# A nanobody against a RelE/ParE family toxin

The target is a type II toxin-antitoxin system RelE/ParE family toxin from Gordonia malaquae.

Target sequence: MDPGDWQIVLSDEVDRWWGTLSPADTDRARVAINRLRTLGPRLRMPHSRQLSHSLWELRFRCDNAHQRINYTIDADRRIVTLTRFRKQRNNERNEVRRAQGALTRFQEGEHR

Starting nanobody, numbered sequentially along the chain: EVQLVESGGGLVQAGGSLRLSCVASGITGSIDFSAWYRQPPGNERDWVATIGRFSTQYADSVKGRFTVSRDNAKNTLYLQMNSLEPEDTATYYCWDLINGIWGQGTLVTVSS

Predicted complex (target, then binder):
């Protein structure tokens, strides 16, 4: 096994959300994050979708809902989570825009 | 290289207390989002507690009896276990979300 599996960095938002999960849903989130850690940029549908050059969407069922965690892939094999939302009928466009804003703020912090 | 080492397990009478430790070495920040799991003899590994940067969360079976905590200066995660019951008998593991690694486990045996 390559000891260079990807590292996962939780944003404040994702960290707080994880703290709200039931026992069973904690295990579902762990499994989803482990797929991402193992495969990194190779993770594909149905578990991940690339939204733009630097923005991805991790997809899984948890808390009786379709969950999305938006993330970017940093140098040095780091995956940085940004935002989380529960997929609803018409909320994806606004949530992707919010994730893009979070990505911009993260990228600006790196250049400071 | 990253390692997690649990300690503090042992034999204790029902109603007693133990404090488990999990020392992380080889990386910085490895205990920023961590969890304790346990595997009772002949059973699957069960979630016990999670500690993130903003909150802690516990399985219903241990709420009020167990407390997870972290000492960043020592890069150490703790599980304080009070009012132990025979059903708490298990091998206890710490887990690091960032790197997806497990410790080797420490055995806790609770006698009636």
């Amino acid at each position: 096994m390559d000891p260079g599996d990807w590292q996962i960095v939780l944003s404040d938002e994702v960290d707080r959300w994880w703290g709200t999960l039931s026992p069973a849903d904690t295990d579902r989130a762990r499994v989803a994050i482990n797929r991402l850690r193992t495969l990194g940029p190779r993770l594909r549908m149905p578990h991940s979708r690339q939204l733009s050059h630097s923005l991805w969407e991790l997809r899984f069922r948890c808390d009786n809902a379709h969950q999305r965690i938006n993330y970017t892939i940093d140098a040095d094999r780091r995956i940085v989570t940004l935002t989380r939302f529960r997929k609803q009928r018409n909320n994806e466009r606004n949530e992707v825009r919010r994730a893009q804003g979070a990505l911009t703020r993260f990228q600006e912090g790196e250049h400071r | 290289e990253v390692q997690l080492v649990e300690s503090g397990g042992g034999l204790v009478q029902a109603g007693g207390s133990l404090r488990l430790s999990c020392v992380a070495s080889g990386i910085t920040g490895s205990i920023d989002f961590s969890a304790w799991y346990r595997q009772p003899p002949g059973n699957e590994r069960d979630w016990v507690a999670t500690i993130g940067r903003f909150s802690t969360q516990y399985a219903d079976s241990v709420k009020g009896r167990f407390t997870v905590s972290r000492d960043n200066a020592k890069n150490t995660l703790y599980l304080q276990m009070n009012s132990l019951e025979p059903e708490d008998t298990a091998t206890y593991y710490c887990w690091d979300l960032i790197n997806g690694i497990w410790g080797q486990g420490t055995l806790v045996t609770v006698s009636s």

Every structure and outcome here is a model's prediction, untested by experiment.

## The hydrophobic patch around the target's W18

We begin with F33W/G52P/L97Y. The binder's F33, in CDR1, rests on the target's L10, D15 and W18, while G52, in CDR2, grazes D15. In CDR3, L97 lies against the target's I8, L10, W18 and I33. The variant scores far below the starting design and has no reliable pose. Two larger rings may crowd this patch, and proline may strain CDR2.

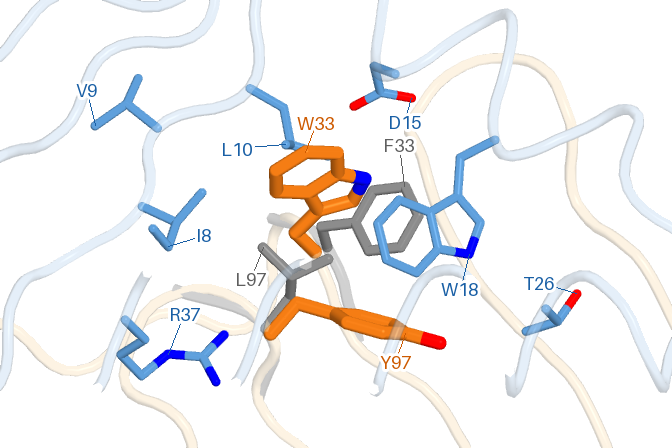
L97Y and F33W, laid onto the earlier pose near the target's I8, L10 and W18, with old side chains gray, new ones orange and target residues blue. Here and below, any dashes link polar atoms that lie close in one sampled model; the discussion ignores those that don't recur across predictions.

Step 2, F33L/L97F/I98N/N99G, changes the same two hydrophobic residues, plus I98 and N99, which both touch the target's Q7. The predicted loss is large, and the model cannot place the binder with confidence. Perhaps CDR3 gives up too much side-chain contact.

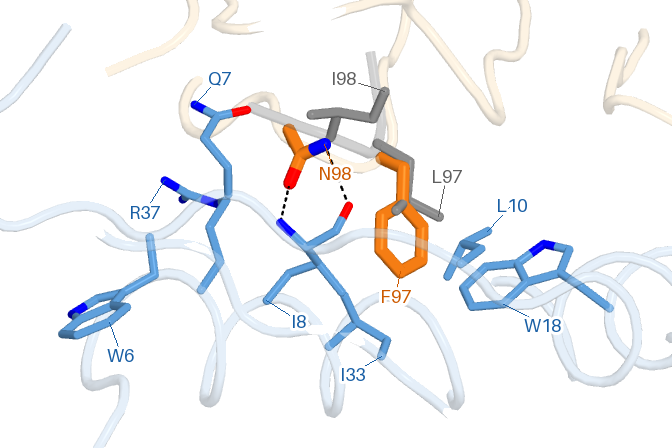
L97F and I98N beside the target's Q7, I8, L10 and W18.

Next comes I31L/F33I/S55Q. The binder's I31 has no steady contact, F33 covers the patch, and S55 brushes the target's G19. This underperforms badly in silico, again without a trustworthy pose. Losing the ring at 33 may matter in this setting.

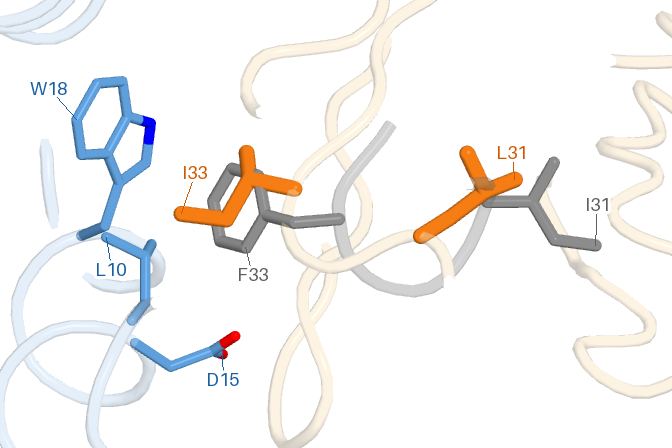
F33I and I31L near the target's L10, D15 and W18.

Step 4, I31L/D32S/S55Q, keeps that ring and replaces D32, which has no steady contact either. Predicted affinity is lower, so the starting design remains the running best. The new Q55 hydrogen-bonds to the target's R16 backbone and leans on G19, but the binder's N99 loses its bond to Q7. That trade does not clearly explain the drop.

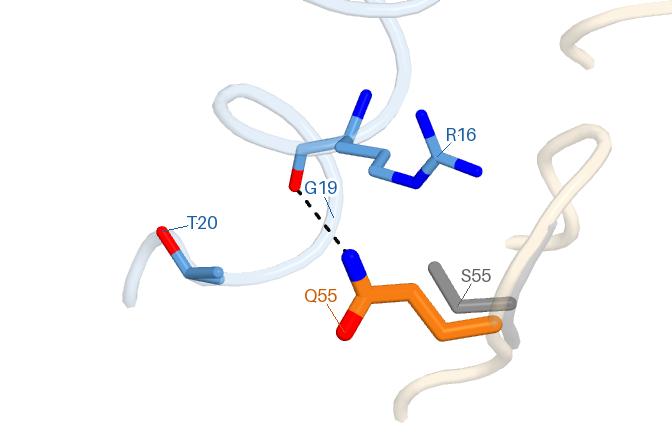
S55Q beside the target's R16, G19 and T20.

## The acidic helix and the neighboring patch

Step 5 is S30G/R53K/Q57K. The binder's S30 makes no steady contact. Its R53 forms salt bridges with the target's D12 and D15 and hydrogen-bonds to the L10 and S11 backbone, while Q57 touches G19 and the L21 backbone. The change is computed to be strongly unfavorable. K53 keeps the D12 bridge but loses the D15 bridge and the bonds to L10 and S11; K57 still reaches L21, and L97 loses a backbone bond to the target's R37. The thinner network may account for it.

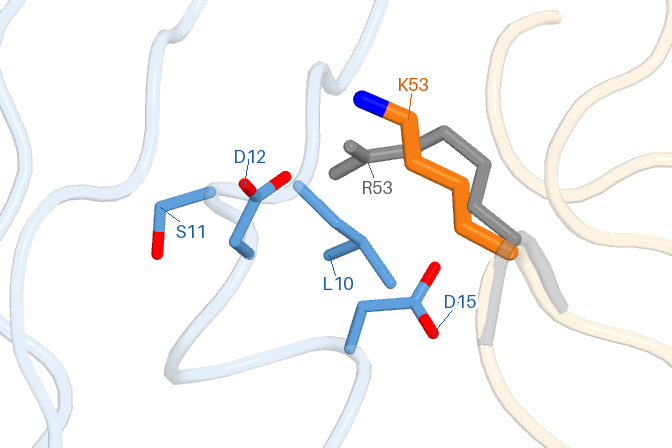
R53K facing the target's L10, S11, D12 and D15.

Now consider L97T/I98P/G100Y. The binder's L97 sits in the patch, I98 pairs backbone to backbone with the target's I8, and G100 skims R37. The result is far below the running best, with no dependable pose. Proline has no amide hydrogen to donate, so it could disrupt that pairing.

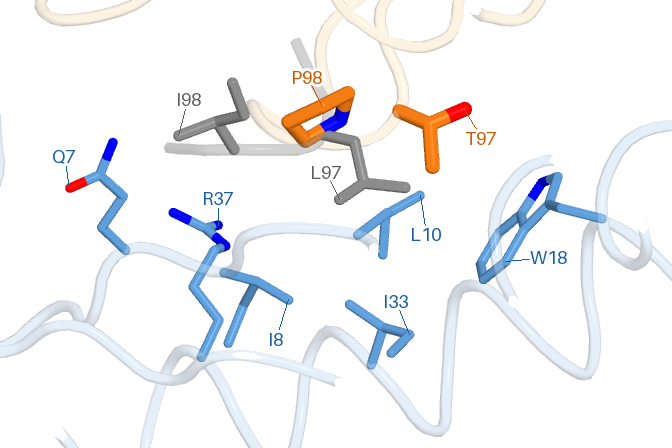
L97T and I98P near the target's Q7, I8, W18 and R37.

Step 7, R53K/Q57K/L97E, again replaces the CDR2 residues at the target's D12, D15 and L21, now along with the leucine in the patch. It outperforms the starting design in silico and becomes the running best. The pose shifts: E97 hydrogen-bonds to the target's W18 and, through backbone, to R30, K57 bonds to the G19 and L21 backbone, and D32 reaches L10. The binder's Y37 lets go of the target's D27 and R30. Since both lysines appeared in step 5, glutamate is the likeliest contributor, though no variant isolates it.

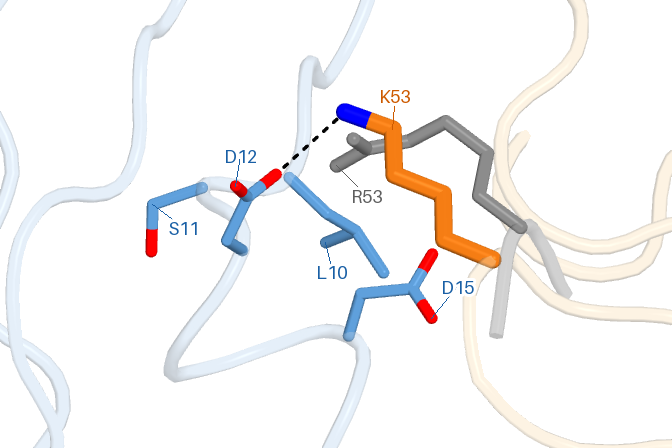
R53K with the target's L10, S11, D12 and D15.

## The aromatic contacts and CDR3

From this new base we try D32S/F33Y/F54G. The binder's D32 bonds to the target's L10 backbone, F33 now covers D15, W18 and G19, and F54 lies across D12, D15 and R16. Predicted affinity is much lower. The pose moves, G54 hardly reaches R16, and the binder's K57 and W95 lose their holds on the target. Removing the ring at 54 plausibly takes away a support against the helix.

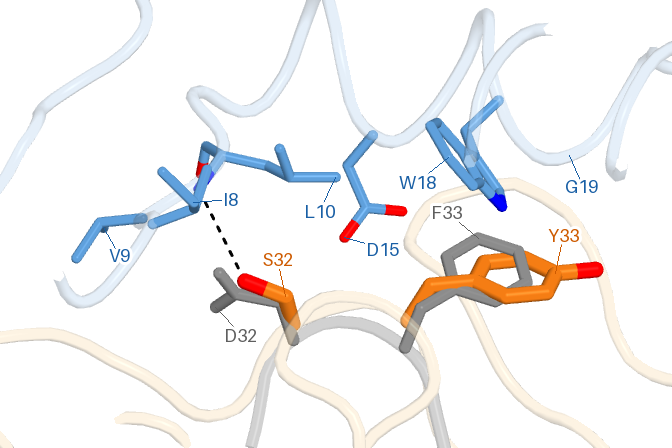
F33Y and D32S near the target's L10, D15, W18 and G19.

Step 9 is F54Q/W95E/E97L/N99E. Besides F54 on the helix, it replaces W95 on the target's R30, E97 at W18, and N99, now bonded to the I8 backbone. The predicted loss is large and the pose uncertain. With two aromatic contacts removed together, this says little about restoring leucine.

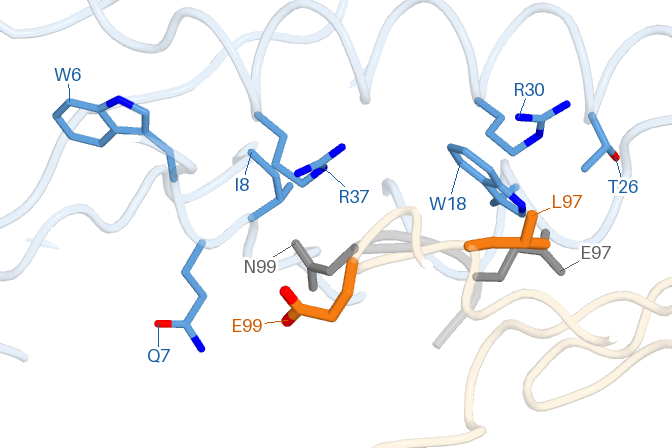
N99E and E97L near the target's Q7, I8, W18 and R30.

In F33W/F54D/E97Q, the old residues touch the target's W18, the D12 to R16 stretch, and R30. This scores far below the running best and yields no credible pose. An aspartate at 54 would face the target's D12 and D15, so repulsion is one possible cause.

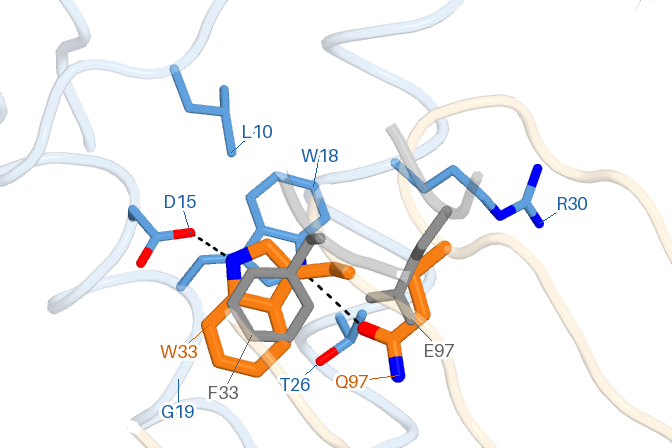
F33W and E97Q around the target's D15, W18 and R30.

Step 11, F54Q/E97D/I98M/N99L, changes the helix contact and the CDR3 tip, where E97 bonds to the target's W18, I98 now lies on I8, L10 and W18, and N99 bonds to I8. It is computed to be highly unfavorable, with placement unresolved. Aspartate may be too short for glutamate's bond, and leucine's side chain cannot hydrogen-bond.

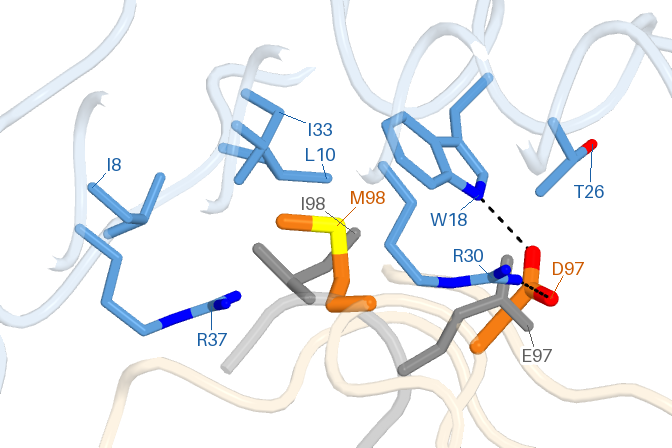
I98M and E97D near the target's I8, L10, W18 and R30.

Then comes I27P/T28G/F33G/I98Y. The binder's I27 and T28 just reach the target's Q7, while F33 and I98 share W18. The variant underperforms heavily in silico, and no pose is convincing. Glycine probably leaves a gap in the patch, where tyrosine may fit poorly.

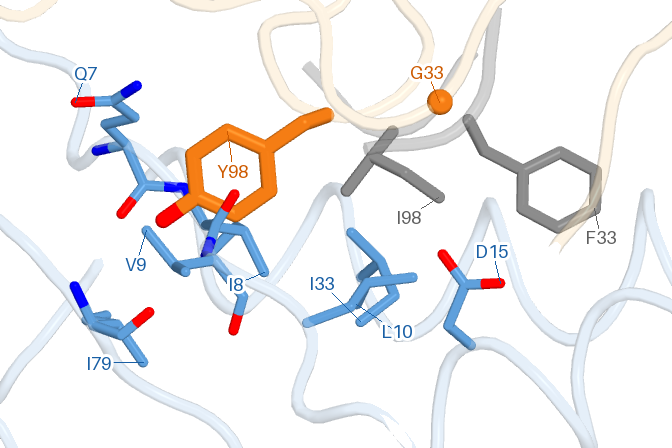
I98Y and F33G, laid onto the earlier pose near the target's I8, L10 and D15.

Step 13, F33W/K53V/S55I, replaces the ring on the target's W18, the lysine paired with D12, and the serine near G19. Predicted affinity is far lower, and the pose is unreliable. Valine cannot form the salt bridge, and tryptophan may be too bulky, although it is never tested alone.

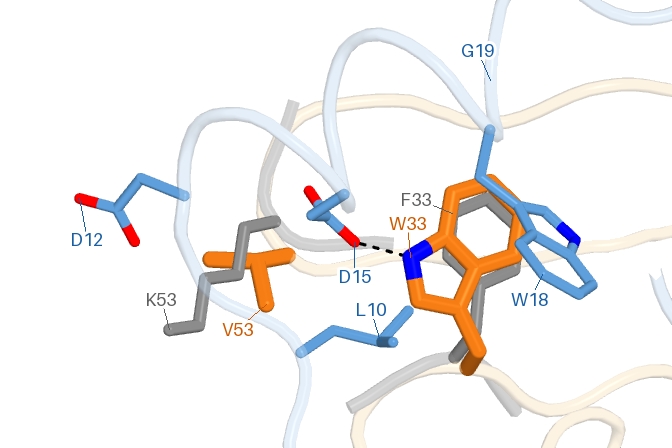
F33W and K53V near the target's D12, D15 and W18.

## CDR1 and CDR2 along the strand and helix

Step 14 is S30G/F33I/G100N. The binder's S30 and G100 have no steady contacts, and F33 covers the target's D15, W18 and G19. This is a predicted gain, and it becomes the running best. The binder's I33 settles on L10 and W18, while N100 only grazes the target's R37. E97 gains a salt bridge to the target's R30, and I98 a backbone bond to R37. F33I was part of a large loss in step 3, so its compact shape may suit the patch only with the right neighbors or pose.

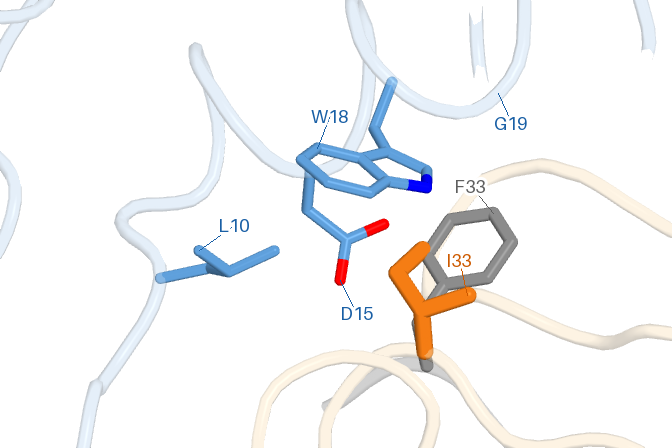
F33I beside the target's L10, D15, W18 and G19.

Next, F54L/S55H/K57N changes the ring on the target's helix, the serine near G19, and the lysine bonded to the G19 and L21 backbone. It scores far below the running best. H55 hydrogen-bonds to the target's D15, but L54 no longer covers D12, N57 loses its backbone bonds, and I98 releases R37. The new bond apparently cannot compensate.

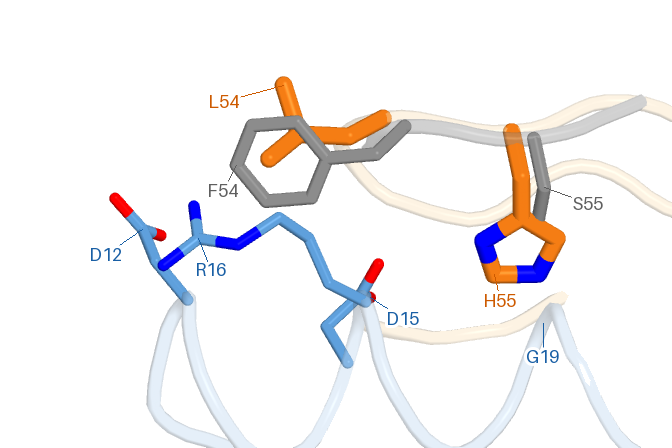
F54L and S55H along the target's D12, D15, R16 and G19.

Step 16 is G29I/I31L/D32S/S55Q. The binder's G29 and I31 have no steady contacts, D32 bonds to the target's L10 but sits near the like-charged D15, and S55 brushes G19. Predicted affinity is higher, making this the running best. L31 now rests on the target's V9 and pairs with the L10 backbone, Q55 bonds to the G19 backbone, and the binder's G26 and I27 engage Q7. Serine removes the charge conflict, while I29 makes no steady contact. Three of these replacements underperformed in step 4, so the benefit probably depends on I29 or on the changes carried forward since.

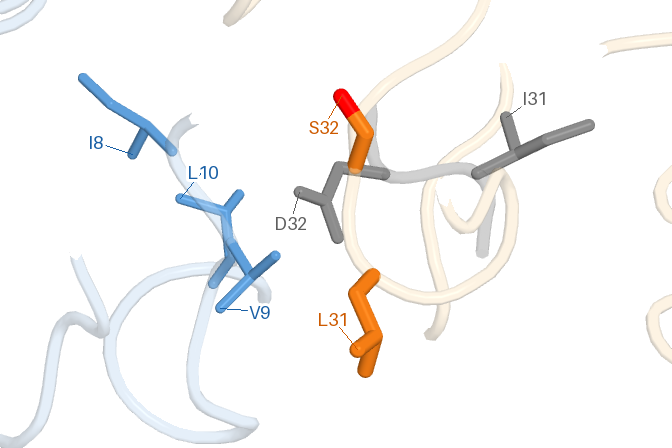
D32S and I31L alongside the target's I8, V9 and L10.

Step 17 is G30S/S34M/K53R/Q55N. The binder's G30 and S34 lack steady contacts, K53 pairs with the target's D12, and Q55 bonds to G19. The computed result is essentially unchanged, and the running best stays. R53 recovers the D15 bridge and the bonds to L10 and S11, while N55 bonds to the R16 backbone. A richer network brings no net gain in this combination, suggesting that either basic residue can serve.

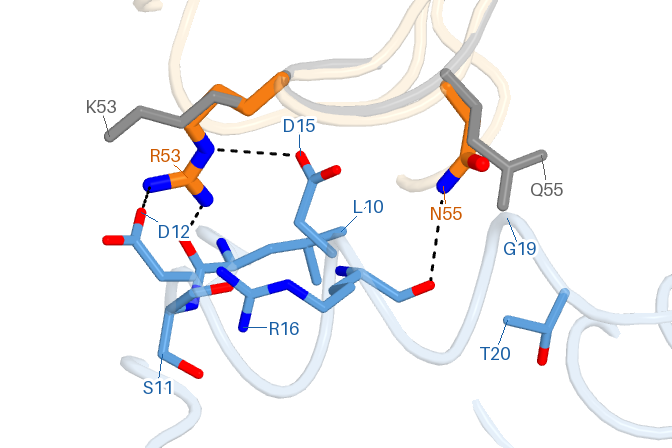
K53R and Q55N along the target's L10, D12, D15, R16 and G19.

## The whole interface

The overall best is the design from step 16, carrying G29I/S30G/I31L/D32S/F33I/R53K/S55Q/Q57K/L97E/G100N. It scores far above the starting design, with a confidently predicted interface.

Final sequence: EVQLVESGGGLVQAGGSLRLSCVASGITIGLSISAWYRQPPGNERDWVATIGKFQTKYADSVKGRFTVSRDNAKNTLYLQMNSLEPEDTATYYCWDEINNIWGQGTLVTVSS

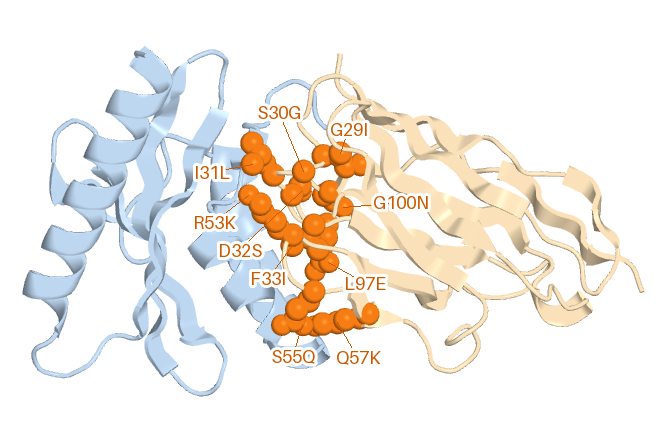
The whole final complex, target pale blue and binder pale orange, with side chains that differ from the start as orange spheres.

What does this target want? Because replacements came in groups, the predictions favor a combination. On the target's L10 and W18, they favor compact hydrophobic side chains, here isoleucines at binder positions 33 and 98. Along the strand from Q7 toward L10, they favor hydrogen bonds to the backbone, supplied by L31 and N99. Glutamate at 97 suits the target's W18 and R30, with the binder's W95 also resting on that arginine.

On the acidic helix, the predictions favor lysine or arginine at 53, phenylalanine at 54, and polar side chains at 55 and 57 that reach the backbone around G19. They argue against losing the ring at 54 or the charge at 53, and against tryptophan at 33, proline at 98, or an acid close to the target's D15.